Q: The target is a bacterial MBL fold metallo-hydrolase: MLTDAERGEAVLVDAPHFVKEEIEPELERKQCSLVGLLLTHGHYDHMGGAASIQKMEVPVWGHKDDRDLYEDPARMAPYAYPPGLELEAVHVDHWIDEGDSFELMGLNWKVRHTPGHCPGNVYFYVPQLESVFVGDTLFAGGIGRWDLPGGDGELLQQMIKQRIYSLDEGVKVFPGHGPQTTVGQEKATNPYVQG

The starting binder is a nanobody, numbered sequentially along its chain: AVQLQASGGGFVQPGGSLRLSCAASGFTFSDYSMGWFRQAPGKEREFVSAINRDGDKTYYADSVKGRFTISRDNSKNTVYLQMNSLRAEDTATYYCAAQELGGIGHIRFDYWGQGTQVTVSS

Co-folded model of the target and the binder:
Amino acid sequence: MLTDAERGEAVLVDAPHFVKEEIEPELERKQCSLVGLLLTHGHYDHMGGAASIQKMEVPVWGHKDDRDLYEDPARMAPYAYPPGLELEAVHVDHWIDEGDSFELMGLNWKVRHTPGHCPGNVYFYVPQLESVFVGDTLFAGGIGRWDLPGGDGELLQQMIKQRIYSLDEGVKVFPGHGPQTTVGQEKATNPYVQG
Amino acid sequence: AVQLQASGGGFVQPGGSLRLSCAASGFTFSDYSMGWFRQAPGKEREFVSAINRDGDKTYYADSVKGRFTISRDNSKNTVYLQMNSLRAEDTATYYCAAQELGGIGHIRFDYWGQGTQVTVSS
Repeated sequence: MLTDAERGEAVLVDAPHFVKEEIEPELERKQCSLVGLLLTHGHYDHMGGAASIQKMEVPVWGHKDDRDLYEDPARMAPYAYPPGLELEAVHVDHWIDEGDSFELMGLNWKVRHTPGHCPGNVYFYVPQLESVFVGDTLFAGGIGRWDLPGGDGELLQQMIKQRIYSLDEGVKVFPGHGPQTTVGQEKATNPYVQG
Repeated sequence: AVQLQASGGGFVQPGGSLRLSCAASGFTFSDYSMGWFRQAPGKEREFVSAINRDGDKTYYADSVKGRFTISRDNSKNTVYLQMNSLRAEDTATYYCAAQELGGIGHIRFDYWGQGTQVTVSS
């Protein structure tokens, strides 16, 4: 969750289960209102709490190629669904696509479509923060799974090379899982995709 | 207990071929994606290839595309690496690995075999 105390605003990138309960104390402490939920892709570990966030009257952004997952997140249940979690559909208010940009919280959010892990993965690049939120494409020392339905390992490799590694090497990468890294670090050392 | 037994390494001339095998036990093989990695002395471990549980999706590092072919036989609990047009830079210990069941986000190989040595030298 990103916050701007002077604006009284916050933005959330992805919404795992119970994210509302985790962020509400911080929103209250900082006196910020959540002004947007930006979804990188439609797998349940990234959108499972999205309906709860949307009930707070927060608009939701996502890519149309994951529409089936947003509308029916149980589609992933045969593959890697933890027992006992309820998967609630979310309504995407703003369908985004390759090359879109918009303003939220006084920041410029630039979108690129980066399929391969799933059909509708996007990244959100914020030039003012020299930061990119990549979902499940590139990790510190790793890459996203391509072996689930809708995955394509060759396409994923191509998207990382063309659309992530083309960013300045100092840009911070915030993956969907694990620690942050940089474009330069992964171009030099990633065992699955080199620059 | 999970066991991955890699074999088929050896000494080969440049341009030659080898076929590596990795026999798996201790888990339901058909539920796991499998991979091959390699490590040359003094270098970090390098990804080579991976194959999904059904064998219909494959992934190759750029350095081996067109020369190496990964395959699997789920009836024999075995993954293979056919290595053609071998070069000196392919010299390494080759390891097979199994991807942990249940993760949906990233590629992660938590079960590793003992390596088999491949040496390509004129």

A: All structures and binding effects here are computed predictions, with no experiment behind them.

Q: Suppose the binder carries Lys57Ile. Does it become a poorer binder?

A: Yes, a far poorer one, by prediction. Lys57 in CDR2 rests against target Trp146 and hydrogen-bonds to the backbone of target Leu148 and Gly151. Isoleucine's side chain cannot make such bonds, which may explain the loss, but the mutant cannot be placed reliably on the target. The start remains the parent sequence.

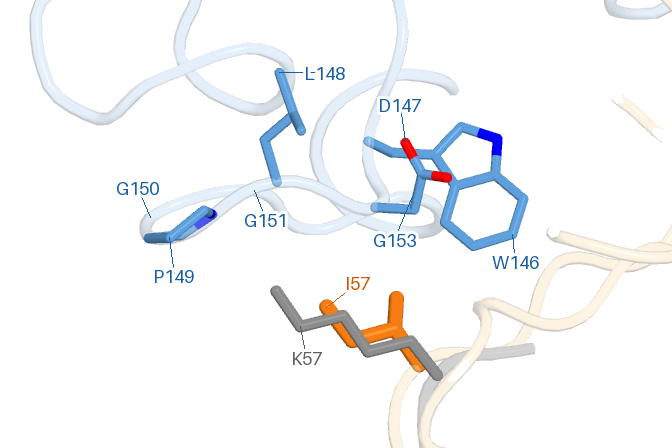
Lys57Ile near target Trp146, Leu148 and Gly151, with the old side chain gray, the new one orange and target residues blue. Here and below, any dashes link polar atoms that lie close in one sampled model; a bond that most other predictions lack is treated as absent in the text.

Q: How does Gly103Arg rank against the parent sequence?

A: About level in predicted binding, so it is not kept. Both residues bond to target Arg145 through the CDR3 backbone, which presumably leaves the side chain little to do.

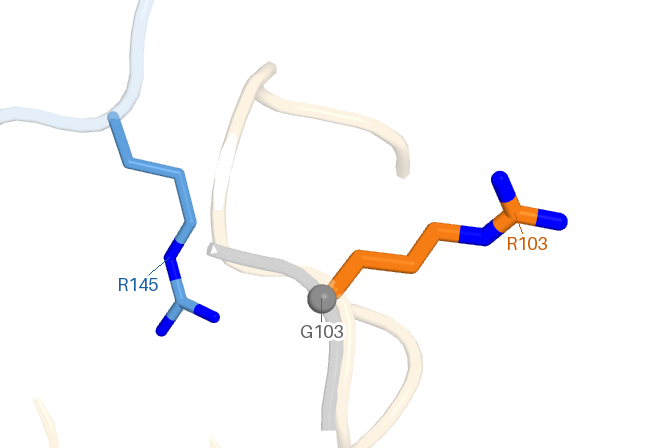
Gly103Arg beside target Arg145.

Q: True or false: Gln99Asp changes binding very little.

A: False; predicted binding improves, and this mutant becomes the parent sequence. Gln99 in CDR3 only grazes target Arg145 and Asp147, whereas aspartate forms a salt bridge with that arginine. The pairing apparently outweighs both the like charge of Asp147 nearby and the contacts CDR3 loses with target Ala80 and Ile143.

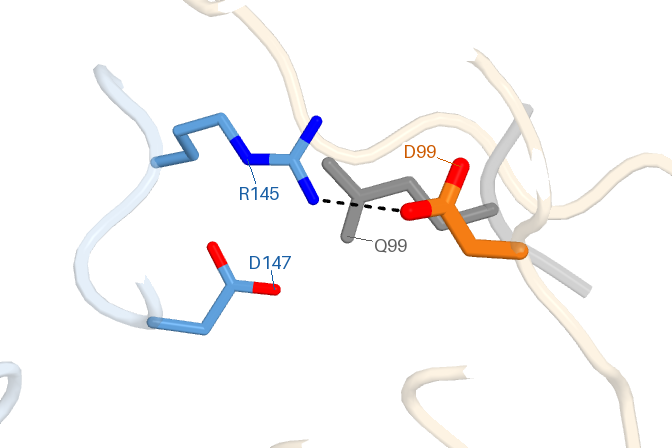
Gln99Asp with target Arg145 and Asp147.

Q: Is the Tyr59His mutant a weaker or stronger partner?

A: Far weaker, as modelled. Tyr59 in CDR2 lies against target Ile143, Trp146, Gly153 and Gln157 and hydrogen-bonds to the backbone of target Tyr192. Histidine loses Ile143 and that bond, probably because it is shorter. A new salt bridge from binder Lys65 to target Glu154 does not compensate.

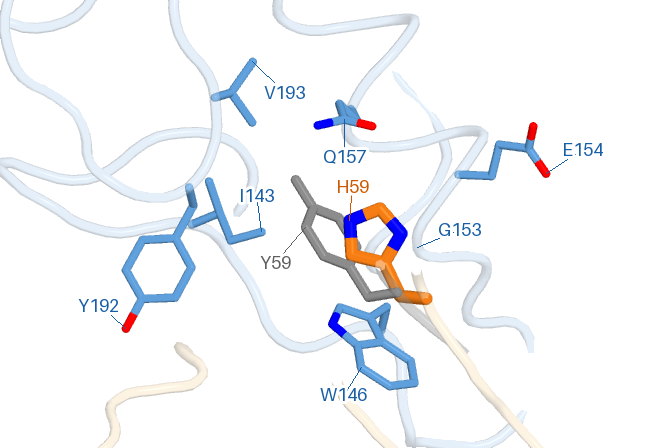
Tyr59His among target Ile143, Trp146, Gln157 and Tyr192.

Q: Do Leu101Ile and Ile107Val together reduce affinity?

A: Yes, predicted affinity decreases. In CDR3, Ile101 makes fuller contact with target Arg145, while Val107 gains a backbone bond to target Ile143 but lets go of Trp146 and Asp147. Binder Gly103 also loses its bond to Arg145. Valine may be too small here, though neither substitution is tested alone.

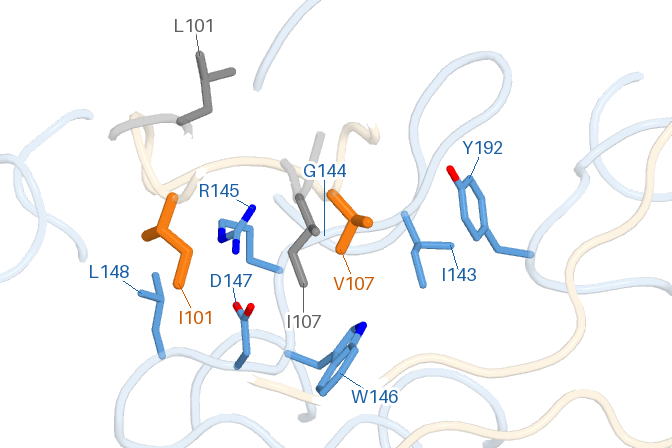
Leu101Ile and Ile107Val with target Ile143, Arg145, Trp146 and Asp147.

Q: Is Gly102Arg likely to gain or lose affinity?

A: It is predicted to gain a great deal, and it joins the parent sequence. Gly102 in CDR3 has no stable contact, and arginine merely brushes target Ala80, so the contacts do not explain the gain.

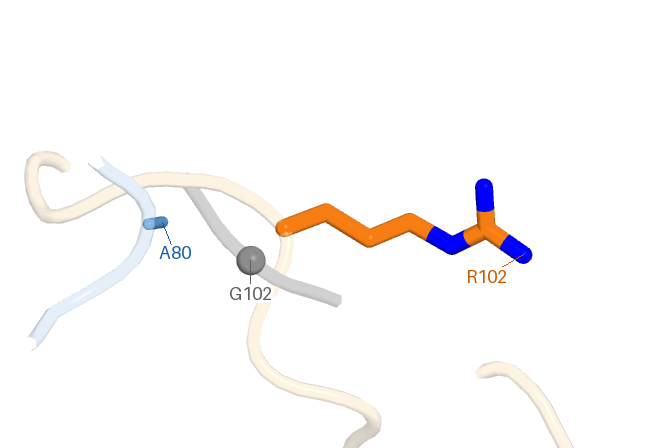
Gly102Arg near target Ala80.

Q: With Thr58Val, would the nanobody bind more poorly?

A: No, it is expected to bind about as well, and threonine stays. Either residue at this CDR2 position only skims target Trp146 and Gly153, suggesting that the hydroxyl matters little.

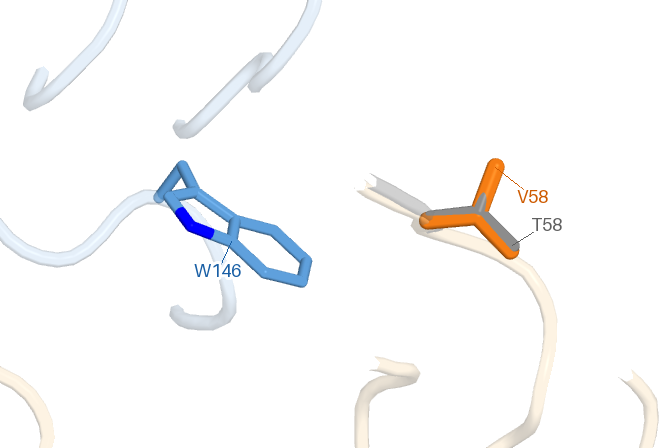
Thr58Val beside target Trp146.

Q: Where does Thr58Ser with Ile104Gly rank?

A: Far below the parent sequence in predicted binding. Position 58 remains peripheral, but Ile104 in CDR3 nestles against target His43, Tyr44, Asp45, Tyr79 and Leu148, and glycine makes only faint contacts. Emptying that site is the likelier cause, although serine may contribute.

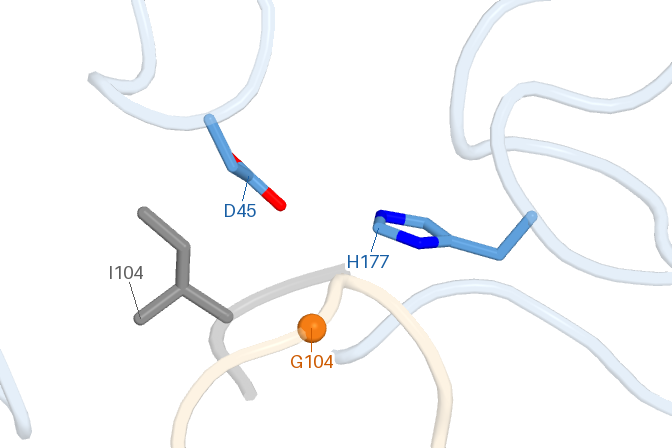
Ile104Gly near target Asp45 and His177, with the old binder laid onto the new pose.

Q: True or false: Ile104Pro makes little difference to binding.

A: True, by prediction, and isoleucine stays. Proline keeps target His43, Tyr44 and Asp45, gives up Tyr79 and Leu148, and adds a backbone hydrogen bond to target His117. Its ring plausibly supplies nonpolar bulk that glycine lacks.

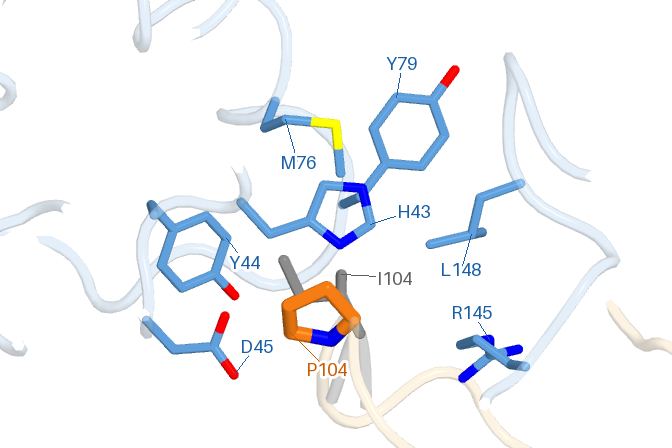
Ile104Pro among target His43, Tyr44, Asp45, Tyr79 and Leu148.

Q: Does Ile51Ser with Arg102Val make a weaker or stronger partner?

A: Weaker, the prediction suggests. Before and after, position 51 in CDR2 hardly reaches target Trp146, and position 102 hardly reaches target Ala80. The contacts offer no explanation, though the result fits the earlier benefit of Arg102.

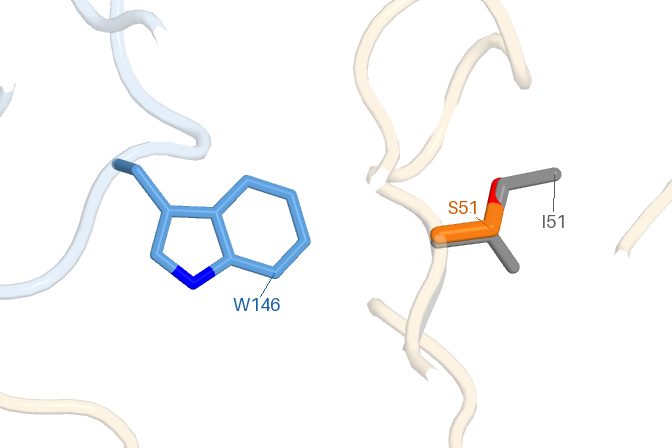
Ile51Ser near target Trp146.

Q: Does combining Leu101Ile and His106Thr lower affinity?

A: Yes, computed affinity falls. Position 101 trades target Tyr79 for Arg145, while Thr106 in CDR3 keeps histidine's contact with target Phe139 and its backbone bond to Arg145. Both mutants carrying Leu101Ile fare worse, which casts suspicion on it without isolating it.

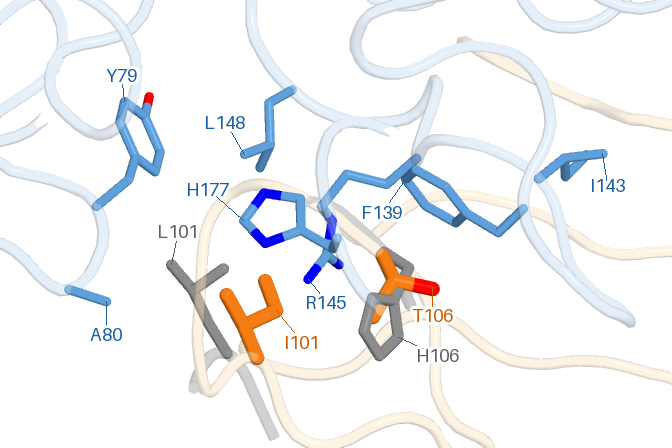
Leu101Ile and His106Thr with target Tyr79, Phe139 and Arg145.

Q: Should Ile107Tyr be expected to gain or lose affinity?

A: It is expected to lose heavily. Like isoleucine, tyrosine touches target Arg145, Trp146 and Asp147, and it even adds a hydrogen bond to Asp147. However, binder Gly103 loses its bond to Arg145, and binder Lys57 its packing against target Gly151. The larger ring may unsettle the surrounding interface.

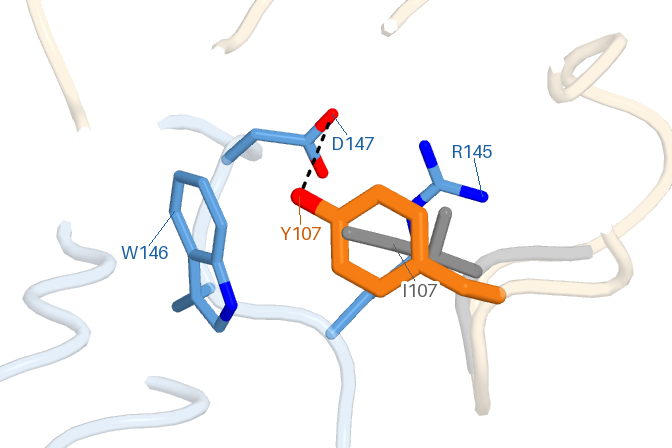
Ile107Tyr with target Arg145, Trp146 and Asp147.

Q: Suppose Arg53Trp and His106Ser are both present. Is the binder poorer?

A: Yes, it is modelled as poorer. Arg53 in CDR2 scarcely meets target Tyr79, whereas tryptophan leans on Tyr79, Asp147 and Leu148. Ser106 keeps target Phe139 but loses the backbone bond to Arg145. That loss may outweigh the added packing, but the two effects cannot be separated.

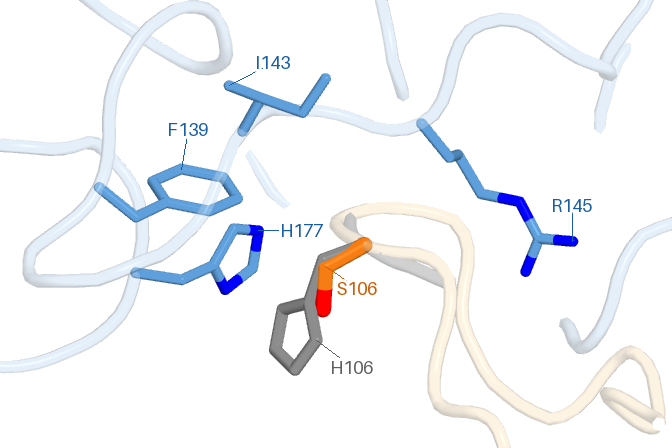
His106Ser near target Phe139, Arg145 and His177.

Q: How does Ile107Trp compare with the parent sequence?

A: It ranks far below in predicted binding. Tryptophan contacts the same target residues, Arg145, Trp146 and Asp147, while binder Lys57 loses Asp147 and binder Leu101 gains contacts. These changes explain little, but alongside tyrosine the result suggests that large rings fit badly here.

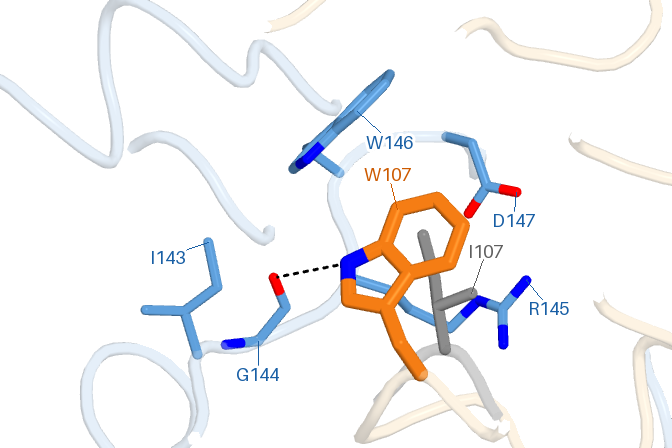
Ile107Trp beside target Arg145, Trp146 and Asp147.

Q: True or false: Asn52Ile leaves binding nearly unchanged.

A: False; predicted binding deteriorates sharply. Both residues at this CDR2 position touch target Asp147, but in the mutant binder Lys57 no longer lies against target Trp146, Asp147 and Gly151. A branched, nonpolar group may suit the charged neighbor poorly and displace the lysine. New framework contacts do not offset the loss.

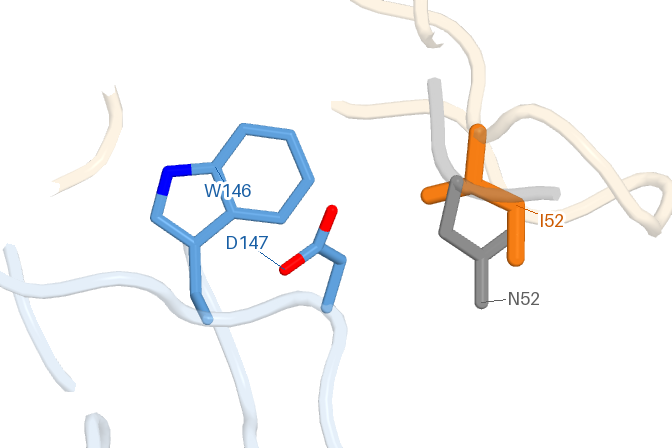
Asn52Ile with target Trp146 and Asp147.

Q: Is the His106Phe mutant a weaker or stronger partner?

A: Apparently neither, as computed, so histidine stays. Phenylalanine retains target Phe139 and the backbone bond to Arg145, and also reaches target His177. Either ring seems to serve.

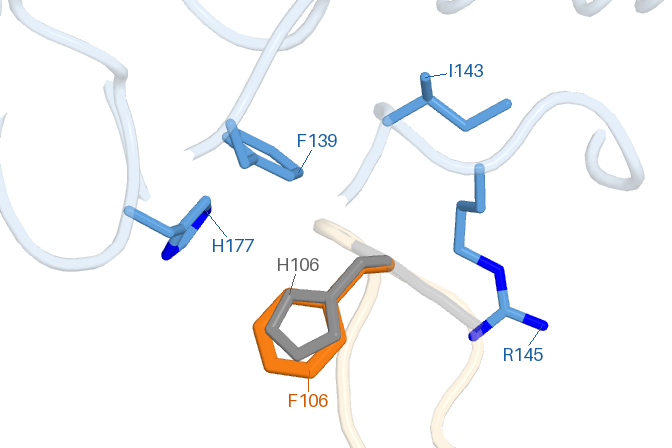
His106Phe among target Phe139, Arg145 and His177.

Q: Do Ser33Thr and Gly103Asp together reduce affinity?

A: No, predicted affinity increases, and both enter the parent sequence. Thr33 in CDR1 preserves serine's hydrogen bond to target Asp147, and Asp103 preserves the backbone bond to target Arg145. Binder Ile104 exchanges target Tyr79 and Leu148 for Met76, and binder His106 gains target His177. An acid near Arg145 could help, but neither substitution can be credited alone.

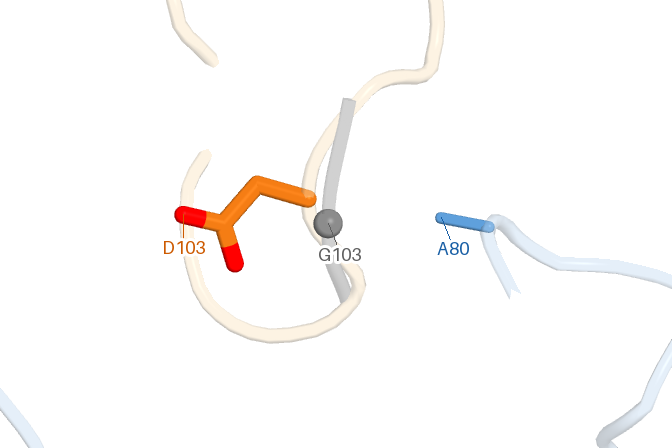
Gly103Asp near target Ala80.

Q: Is Thr58Lys with Arg102Tyr likely to gain or lose affinity?

A: It is predicted to lose affinity. Lys58 still grazes target Trp146 but drops threonine's faint contacts with Gly153 and Glu154, and Tyr102 loses arginine's light touch on target Ala80. Such small changes explain little, though removing Arg102 may again be costly.

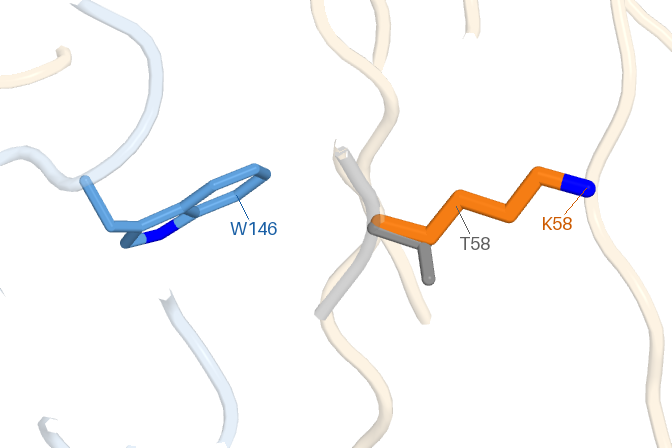
Thr58Lys beside target Trp146.

Q: Which sequence ranks highest overall?

A: The one carrying Ser33Thr, Gln99Asp, Gly102Arg and Gly103Asp, which has a confidently modelled interface and is predicted to bind far better than the start: AVQLQASGGGFVQPGGSLRLSCAASGFTFSDYTMGWFRQAPGKEREFVSAINRDGDKTYYADSVKGRFTISRDNSKNTVYLQMNSLRAEDTATYYCAADELRDIGHIRFDYWGQGTQVTVSS

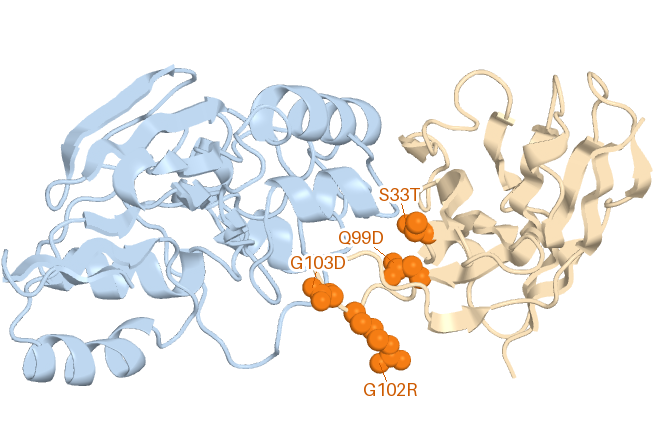
The whole final complex, with the target pale blue, the binder pale orange and side chains that differ from the start as orange spheres.

Q: What does this target want from a binder?

A: The predictions favor a binder built around the target loop containing Arg145, Trp146 and Asp147. In CDR2, they favor polar Asn52, along with Lys57 and Tyr59, which combine contact with target Trp146 and hydrogen bonds to the target backbone. In CDR1, a small hydroxyl side chain at position 33 bonds to target Asp147.

In CDR3, they favor aspartate at 99 to pair with target Arg145, and arginine at 102, for reasons the contacts do not reveal. Position 103 bonds through its backbone and tolerates either charge, with aspartate favored in company with Thr33. Isoleucine or proline suits 104, a histidine or phenylalanine ring suits 106, and isoleucine suits 107.

The predictions argue most clearly against isoleucine at 52 or 57, histidine at 59 and large aromatic rings at 107. With less certainty, because the evidence comes from paired substitutions, they also discourage isoleucine at 101, glycine at 104, small polar side chains at 106 and valine at 107.